Client: The target is a DUF3024 domain-containing protein from Xanthomonadaceae: MIDSEELHATLRKALEDTSQVFTGHVQDADAYIAQGKDHLLAHVLDPPVLAVAVPNDHARSCKVTIDRLEGYALANSESYWLLYCPEDRLFWLAWGSDPLNLSLSGFSGTDALEVWLC

The starting nanobody, numbered sequentially, is: QVQLQESGGGLEQPGGSLRLSCATSGVNIEILALGWYRQAPGKQRELVATFKLEGITLYADFVEGRFTISRDNAKNTVYLQMNGLRPEDTAVYYCHAEVIPEDIYEPLEYWGQGTQVTVSS

Structure prediction before any mutation:
């Protein structure tokens, strides 16, 4: 079990490098990044909660190889979730109403903001 | 059933203004994105402006500060105010929504029928 302070520190560290966020053809990329960070930070879970997710049909067709994610939900807005998986050390985008029964969209990465903004 | 209806297109002179409206209905579910795309003849459909995740505003670089997206939640309507119109802005403008239906654990996209904007050269 990873404690809440370590999970929050992991997220804050990841937010120091937003270089994977796509900003090509975007007016005022700095403002877009800032808005995204503000939105994510406003939805951080304190404490983080245990999360379980499985790939949906779309994610499986995109060759996602993980069968089941067991990890932590770090942020949530309605049915929209940012997960962290300690095994692969990636952030994952997931959907659903119950953190123990989420659907993975197949999008993941080391840049938490990239994953959140999709 | 999500439905999107655009209005407000028309013919304008360079430097003119138009305001596009998109009335939305059937969106009693989570909205991930709501905004505007355009497509000129022979070109790919491209983003103009959108709201993402309720509060994040995204504009294409070609907008160059000339267009403003806004919404009126009481009327379930999103607007695109277009100022400083140029002949290059001539296109069909489409309202676009990305939503999450309650019984489907993935986003779905919906498109309006489009409204023509023509800027004389």
């Amino acid at each position: 079990m990873i404690d809440s302070e370590e999970l929050h520190a992991t997220l804050r560290k990841a937010l120091e490098d937003t270089s994977q966020v796509f900003t090509g053809h975007v007016q005022d990329a700095d403002a877009y990044i800032a808005q995204g960070k503000d939105h994510l930070l406003a939805h951080v879970l304190d404490p983080p909660v245990l999360a379980v997710a499985v790939p949906n049909d779309h994610a499986r067709s995109c060759k996602v190889t993980i069968d089941r994610l067991e990890g932590y939900a770090l942020a949530n807005s309605e049915s929209y979730w940012l997960l962290y998986c300690p095994e692969d050390r990636l952030f994952w985008l997931a959907w659903g109403s119950d953190p123990l029964n989420l659907s993975l969209s197949g999008f993941s990465g080391t840049d938490a903001l990239e994953v959140w903004l999709c | 059933q999500v439905q999107l209806q655009e209005s407000g297109g028309g013919l304008e002179q360079p430097g003119g203004s138009l305001r596009l409206s998109c009335a939305t209905s059937g969106v009693n579910i989570e909205i991930l994105a709501l905004g505007w795309y355009r497509q000129a003849p022979g070109k790919q459909r491209e983003l103009v402006a959108t709201f993402k995740l309720e509060g994040i505003t995204l504009y294409a670089d070609f907008v160059e500060g000339r267009f403003t997206i806004s919404r009126d939640n009481a009327k379930n309507t999103v607007y695109l105010q277009m100022n400083g119109l140029r002949p290059e802005d001539t296109a069909v403008y489409y309202c676009h929504a990305e939503v999450i239906p309650e019984d489907i654990y993935e986003p779905l996209e919906y498109w309006g029928q489009g409204t023509q904007v023509t800027v004389s050269s």

Consultant: All structures and binding effects here come from computational prediction, not laboratory measurement.

Client: How does p.Ile56Leu/p.Tyr105Asn fare?

Consultant: It is predicted to be very harmful, with no reliable binding pose. Originally, Ile56 in CDR2 rests against target Tyr32, Gln35 and His39, and Tyr105 in CDR3 against target Gly96. Either the altered branching or the lost ring could be responsible.

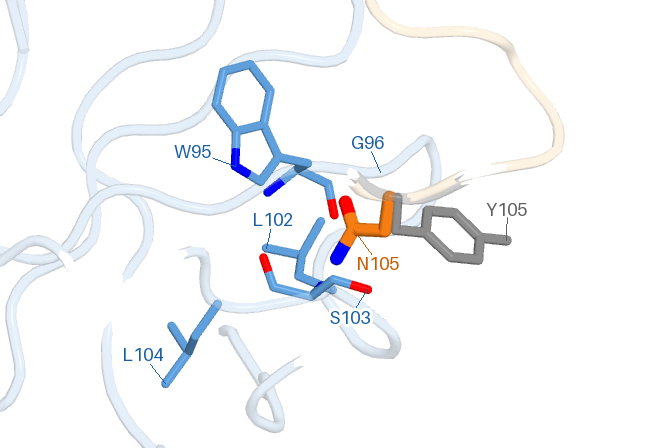
p.Tyr105Asn, overlaid on the earlier pose near target Trp95 and Gly96, with the old side chain gray, the new one orange and target residues blue. These views use one predicted model apiece and draw its polar contacts as dashes; the text follows the consensus of the predictions, so the two can differ.

Client: What about p.Gly55Tyr?

Consultant: It comes out far ahead in the prediction and becomes the working design. In CDR2, glycine only grazes target Gln35, whereas tyrosine lies against target His39. Binder Ile56 also gains contact with target Gly36, and binder Tyr105 with target Ser79. The added packing plausibly helps, as might a less flexible loop.

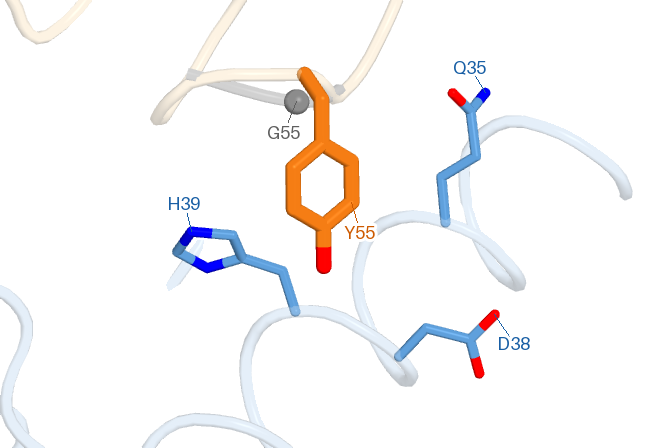
p.Gly55Tyr beside target Gln35, Asp38 and His39.

Client: And p.Tyr55Met/p.Leu58Thr?

Consultant: That variant falls far behind in the prediction and cannot be placed confidently. It removes the ring against target His39 and shortens CDR2's Leu58, which covers target Val26 and Tyr32. A small polar threonine may suit that greasy patch poorly, but the substitutions aren't separated.

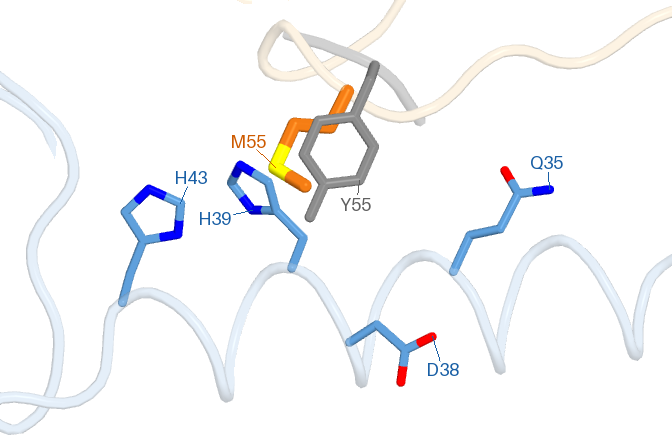
p.Tyr55Met near target Gln35, Asp38, His39 and His43.

Client: What does p.Leu53Val/p.Pro107Ile do?

Consultant: It is predicted to be strongly harmful, leaving the pose uncertain. In the working design, CDR2's Leu53 nestles among target His39, Tyr80 and Trp116, with its backbone hydrogen-bonded to His39. CDR3's Pro107 sits on target Trp95. Valine may be too short, though replacing proline could also matter.

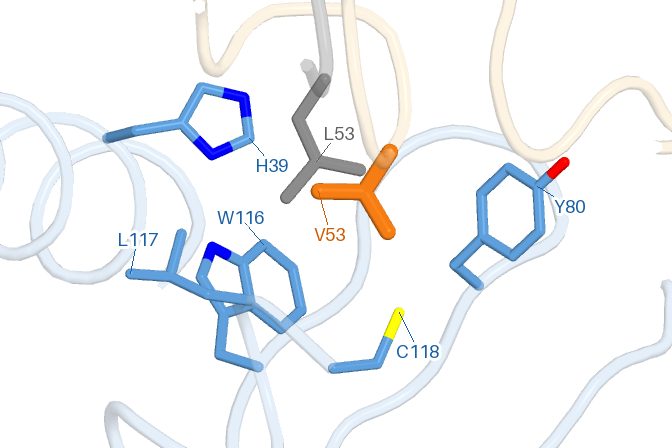
p.Leu53Val among target His39, Tyr80 and Trp116.

Client: And p.Pro107Glu alone?

Consultant: It comes out well behind in the prediction. Proline's contact with target Trp95 disappears, and glutamate finds no stable partner. Binder Tyr105 leaves target Ser79 and Gly96, while binder Ile104 meets target Asp57, suggesting that CDR3 shifts unfavorably in this background.

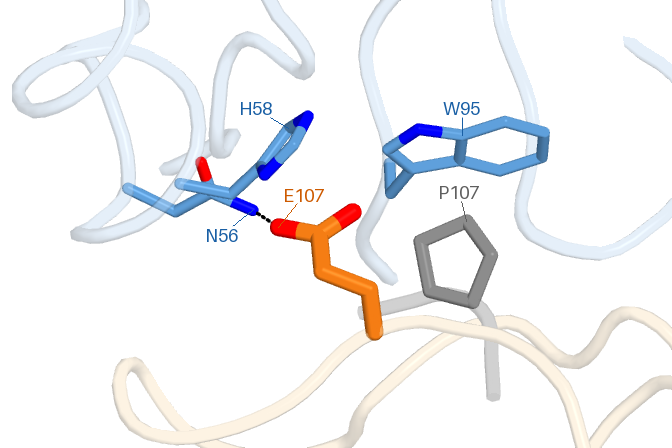
p.Pro107Glu near target Asn56, His58 and Trp95.

Client: How about p.Leu32Ser/p.Tyr59Trp?

Consultant: The pair is predicted to be very harmful, and no dependable pose emerges. Beforehand, CDR1's Leu32 touches target Tyr80, while CDR2's Tyr59 lies against target Gln27, their backbones hydrogen-bonded. Serine offers less hydrophobic surface and tryptophan needs more room, so either might explain it.

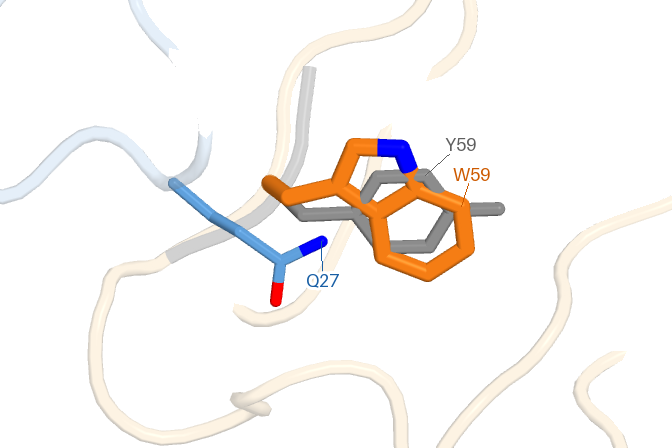
p.Tyr59Trp, overlaid on the earlier pose, beside target Gln27.

Client: What happens with p.Lys52Arg/p.Leu58Arg?

Consultant: It lands far behind in the prediction, without a trustworthy pose. CDR2's Lys52 normally hydrogen-bonds to target Tyr32 and the backbone of target Leu117. Arginine keeps the charge but changes the geometry, and at binder position 58 it brings charge to a hydrophobic contact. Neither can be singled out.

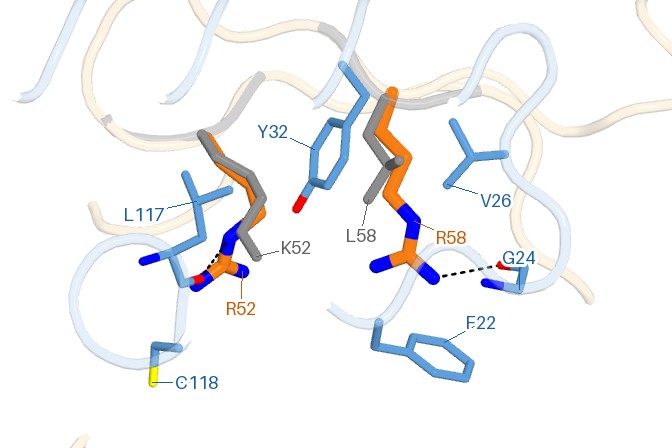
p.Lys52Arg/p.Leu58Arg near target Val26, Tyr32 and Leu117.

Client: And p.Leu53Phe?

Consultant: This substitution is predicted to be very harmful. Phenylalanine still touches target His39 and Tyr80, but loses target Trp116 and the backbone bond to His39. Binder Glu54 and Thr57 also lose hydrogen bonds, to target His39 and Gln35 respectively. The ring seems too bulky for CDR2 to seat properly.

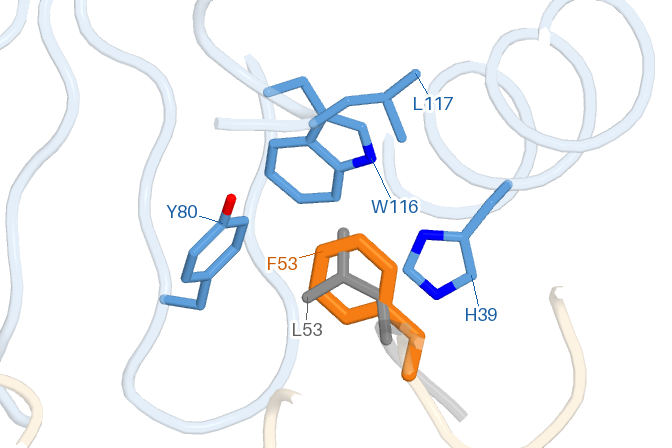
p.Leu53Phe among target His39, Tyr80 and Trp116.

Client: What of p.Ile56Thr/p.Tyr105Gln?

Consultant: It comes out far behind in the prediction, with its placement unresolved. Binder Ile56 otherwise fits against target Tyr32, Gln35, Gly36 and His39, and binder Tyr105 against target Ser79, Gly96 and Ser97. Both replacements are smaller and more polar, so both may sacrifice packing.

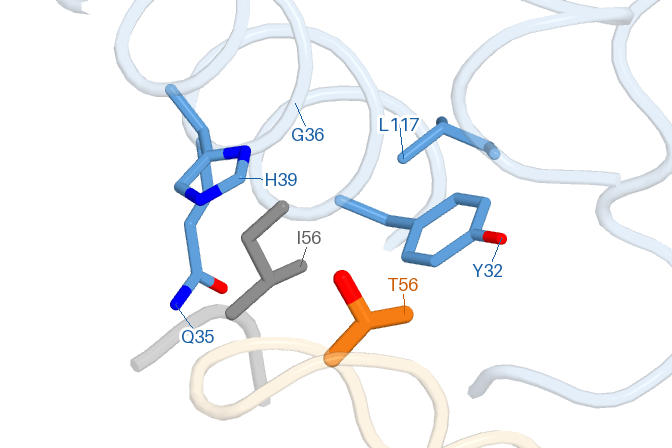
p.Ile56Thr beside target Tyr32, Gln35, Gly36 and His39.

Client: How does p.Leu53Ser do?

Consultant: Serine is predicted to be severely harmful, giving no reliable pose. It probably cannot fill the space among target His39, Tyr80 and Trp116. Together with phenylalanine, this suggests the site needs both hydrophobicity and the proper size.

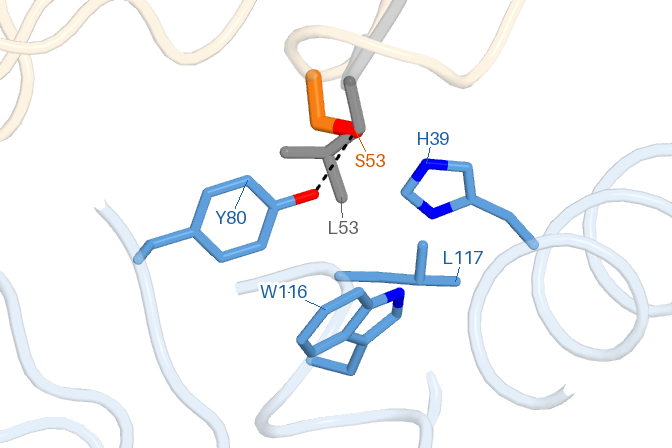
p.Leu53Ser near target His39, Tyr80 and Trp116.

Client: And p.Leu53Tyr/p.Glu106Gln?

Consultant: This variant also trails far behind in the prediction and lacks a credible pose. CDR3's Glu106 only brushes target Asn56 beforehand. I suspect the ring replacing binder Leu53, given phenylalanine's result, but the pair doesn't establish that.

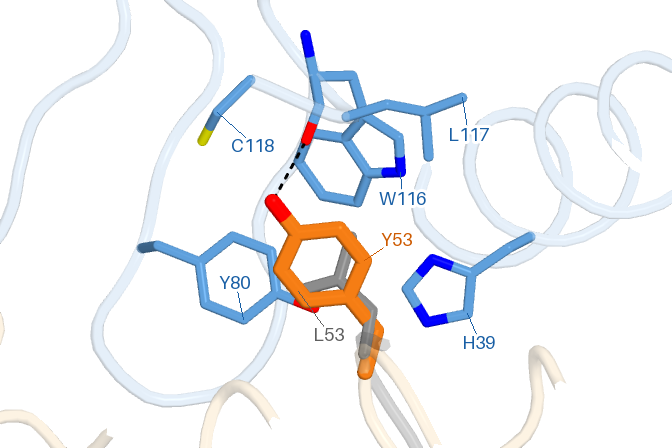
p.Leu53Tyr among target His39, Tyr80 and Trp116.

Client: What about p.Tyr55Thr/p.Pro101Asp?

Consultant: It is predicted to be helpful and becomes the working design. Threonine only skims target Gln35 and His39, and CDR3 position 101 has no lasting target contact before or after. Binder Glu54 even loses its bond to target His39 and sits near the similarly charged target Glu78. The contacts don't explain the gain, and neither substitution is isolated, but a ring at binder position 55 appears dispensable.

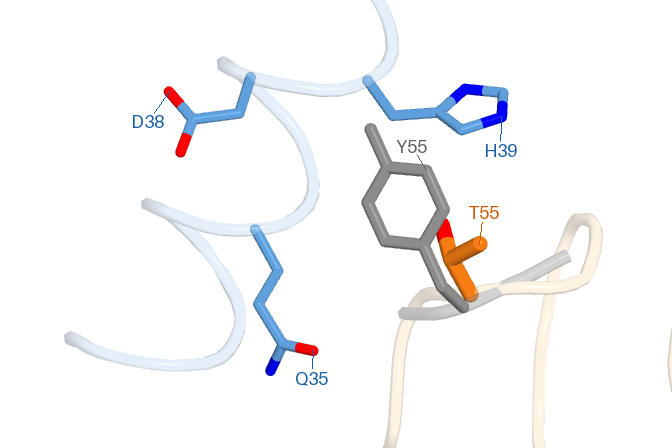
p.Tyr55Thr beside target Gln35, Asp38 and His39.

Client: What does p.Pro107Glu do in this background?

Consultant: Here it is predicted to be harmless, about level, and isn't retained. Glutamate keeps proline's contact with target Trp95, adds target His58 and hydrogen-bonds to target Asn56. Binder Tyr105 and Glu106 gain bonds to target Asn56 and Asp57 respectively. However, Glu106 nears Asp57's negative charge and Tyr105 leaves target Ser79, perhaps cancelling the benefit. Background evidently matters for this substitution.

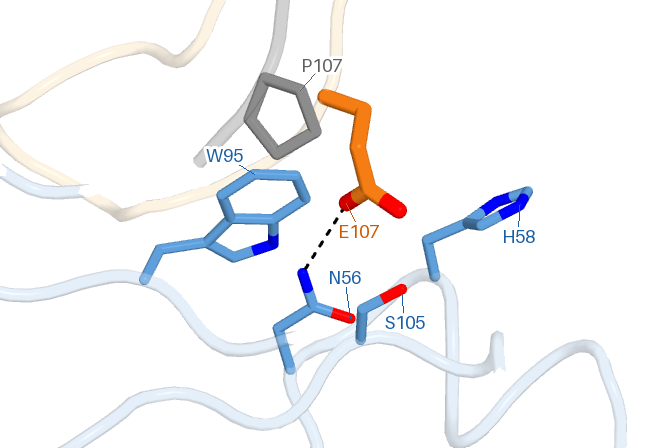
p.Pro107Glu near target Asn56, His58 and Trp95.

Client: And p.Leu32Phe/p.Tyr105Glu?

Consultant: It comes out behind in the prediction. Phenylalanine maintains contact with target Tyr80, but glutamate gives up tyrosine's packing on target Ser79, Trp95, Gly96 and Ser97, merely grazing target Asn56 and Ser103. That loss is a plausible cause, although phenylalanine may contribute.

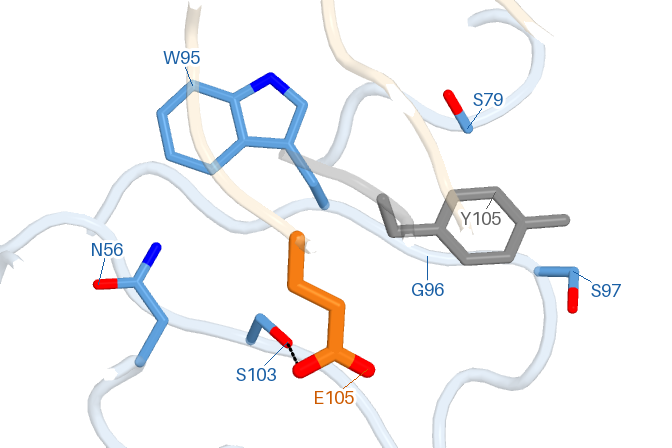
p.Tyr105Glu near target Ser79, Trp95, Gly96 and Ser97.

Client: How does p.Leu32Ile/p.Pro107Glu compare?

Consultant: It comes out ahead in the prediction and becomes the working design. Isoleucine touches target Tyr80 as leucine does, and binder Glu107 again engages target Asn56, His58 and Trp95. Since glutamate alone is neutral in this background, isoleucine appears to make the difference, possibly in combination with it. The contacts don't reveal why.

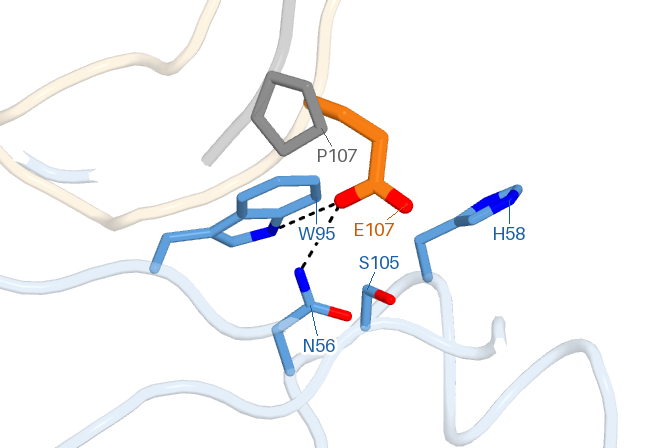
p.Pro107Glu beside target Asn56, His58 and Trp95.

Client: What about p.Tyr105Leu?

Consultant: It is predicted to be harmless but no improvement, so tyrosine stays. Leucine preserves the backbone bond to target Asn56 and contact with target Gly96, trading target Trp95 for Ser103. Binder Glu30 loses a bond to target Ser79. A sizeable nonpolar side chain seems sufficient here.

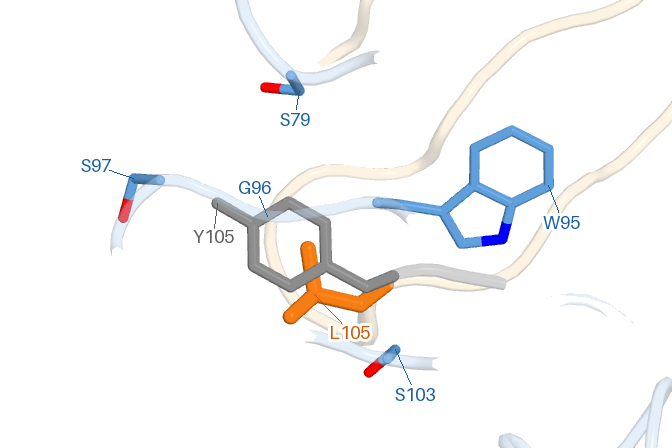
p.Tyr105Leu near target Trp95, Gly96 and Ser103.

Client: And p.Thr57Gln?

Consultant: It comes out about even in the prediction and isn't adopted. This CDR2 position loses its side-chain hydrogen bond to target Gln35 but keeps the backbone one, suggesting the side-chain bond is dispensable.

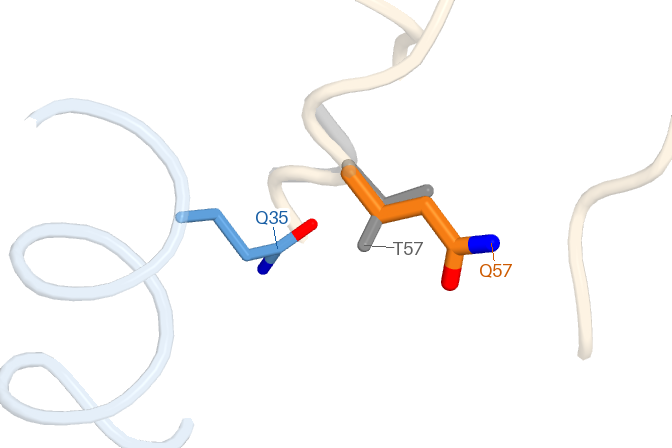
p.Thr57Gln beside target Gln35.

Client: Which design is best overall?

Consultant: The one carrying p.Leu32Ile/p.Gly55Thr/p.Pro101Asp/p.Pro107Glu, which comes out far ahead of the start in the prediction, with a confidently modelled interface: QVQLQESGGGLEQPGGSLRLSCATSGVNIEIIALGWYRQAPGKQRELVATFKLETITLYADFVEGRFTISRDNAKNTVYLQMNGLRPEDTAVYYCHAEVIDEDIYEELEYWGQGTQVTVSS

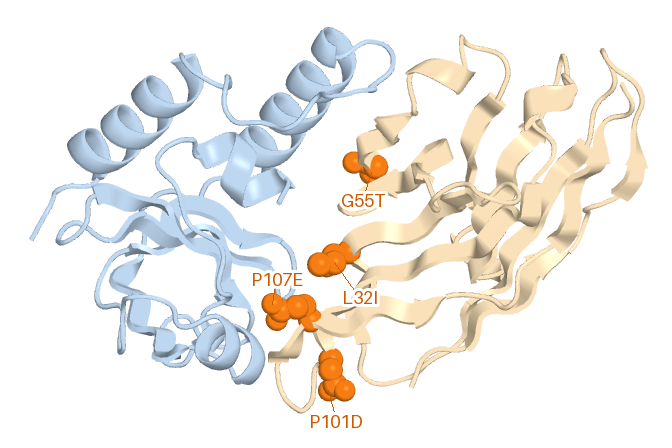
The final complex, with the target pale blue, the binder pale orange and side chains differing from the start as orange spheres.

Client: So what does this target want from a binder?

Consultant: The predictions favor a closely fitted CDR2. The clearest preference is leucine at binder position 53, against target His39, Tyr80 and Trp116. They also favor keeping binder Lys52 for hydrogen bonding, Ile56 and Leu58 for packing around target Tyr32, and Tyr59 along target Gln27, though these are only changed in pairs. At binder position 55, tyrosine beats glycine, and threonine with Asp101 does better still.

Beyond CDR2, they favor binder Ile32 against target Tyr80, tyrosine or leucine at binder position 105 over target Gly96, and a position 107 side chain that stays on target Trp95. Binder Glu30 and Asp61 hydrogen-bond to target Ser79 and His25 respectively, but their importance is untested.

The predictions argue against a ring or a small polar residue at binder position 53 and, more tentatively, against polar replacements at 32, 56, 58 and 105. They also caution against assuming that Glu107, or any extra hydrogen bond, will help in every background.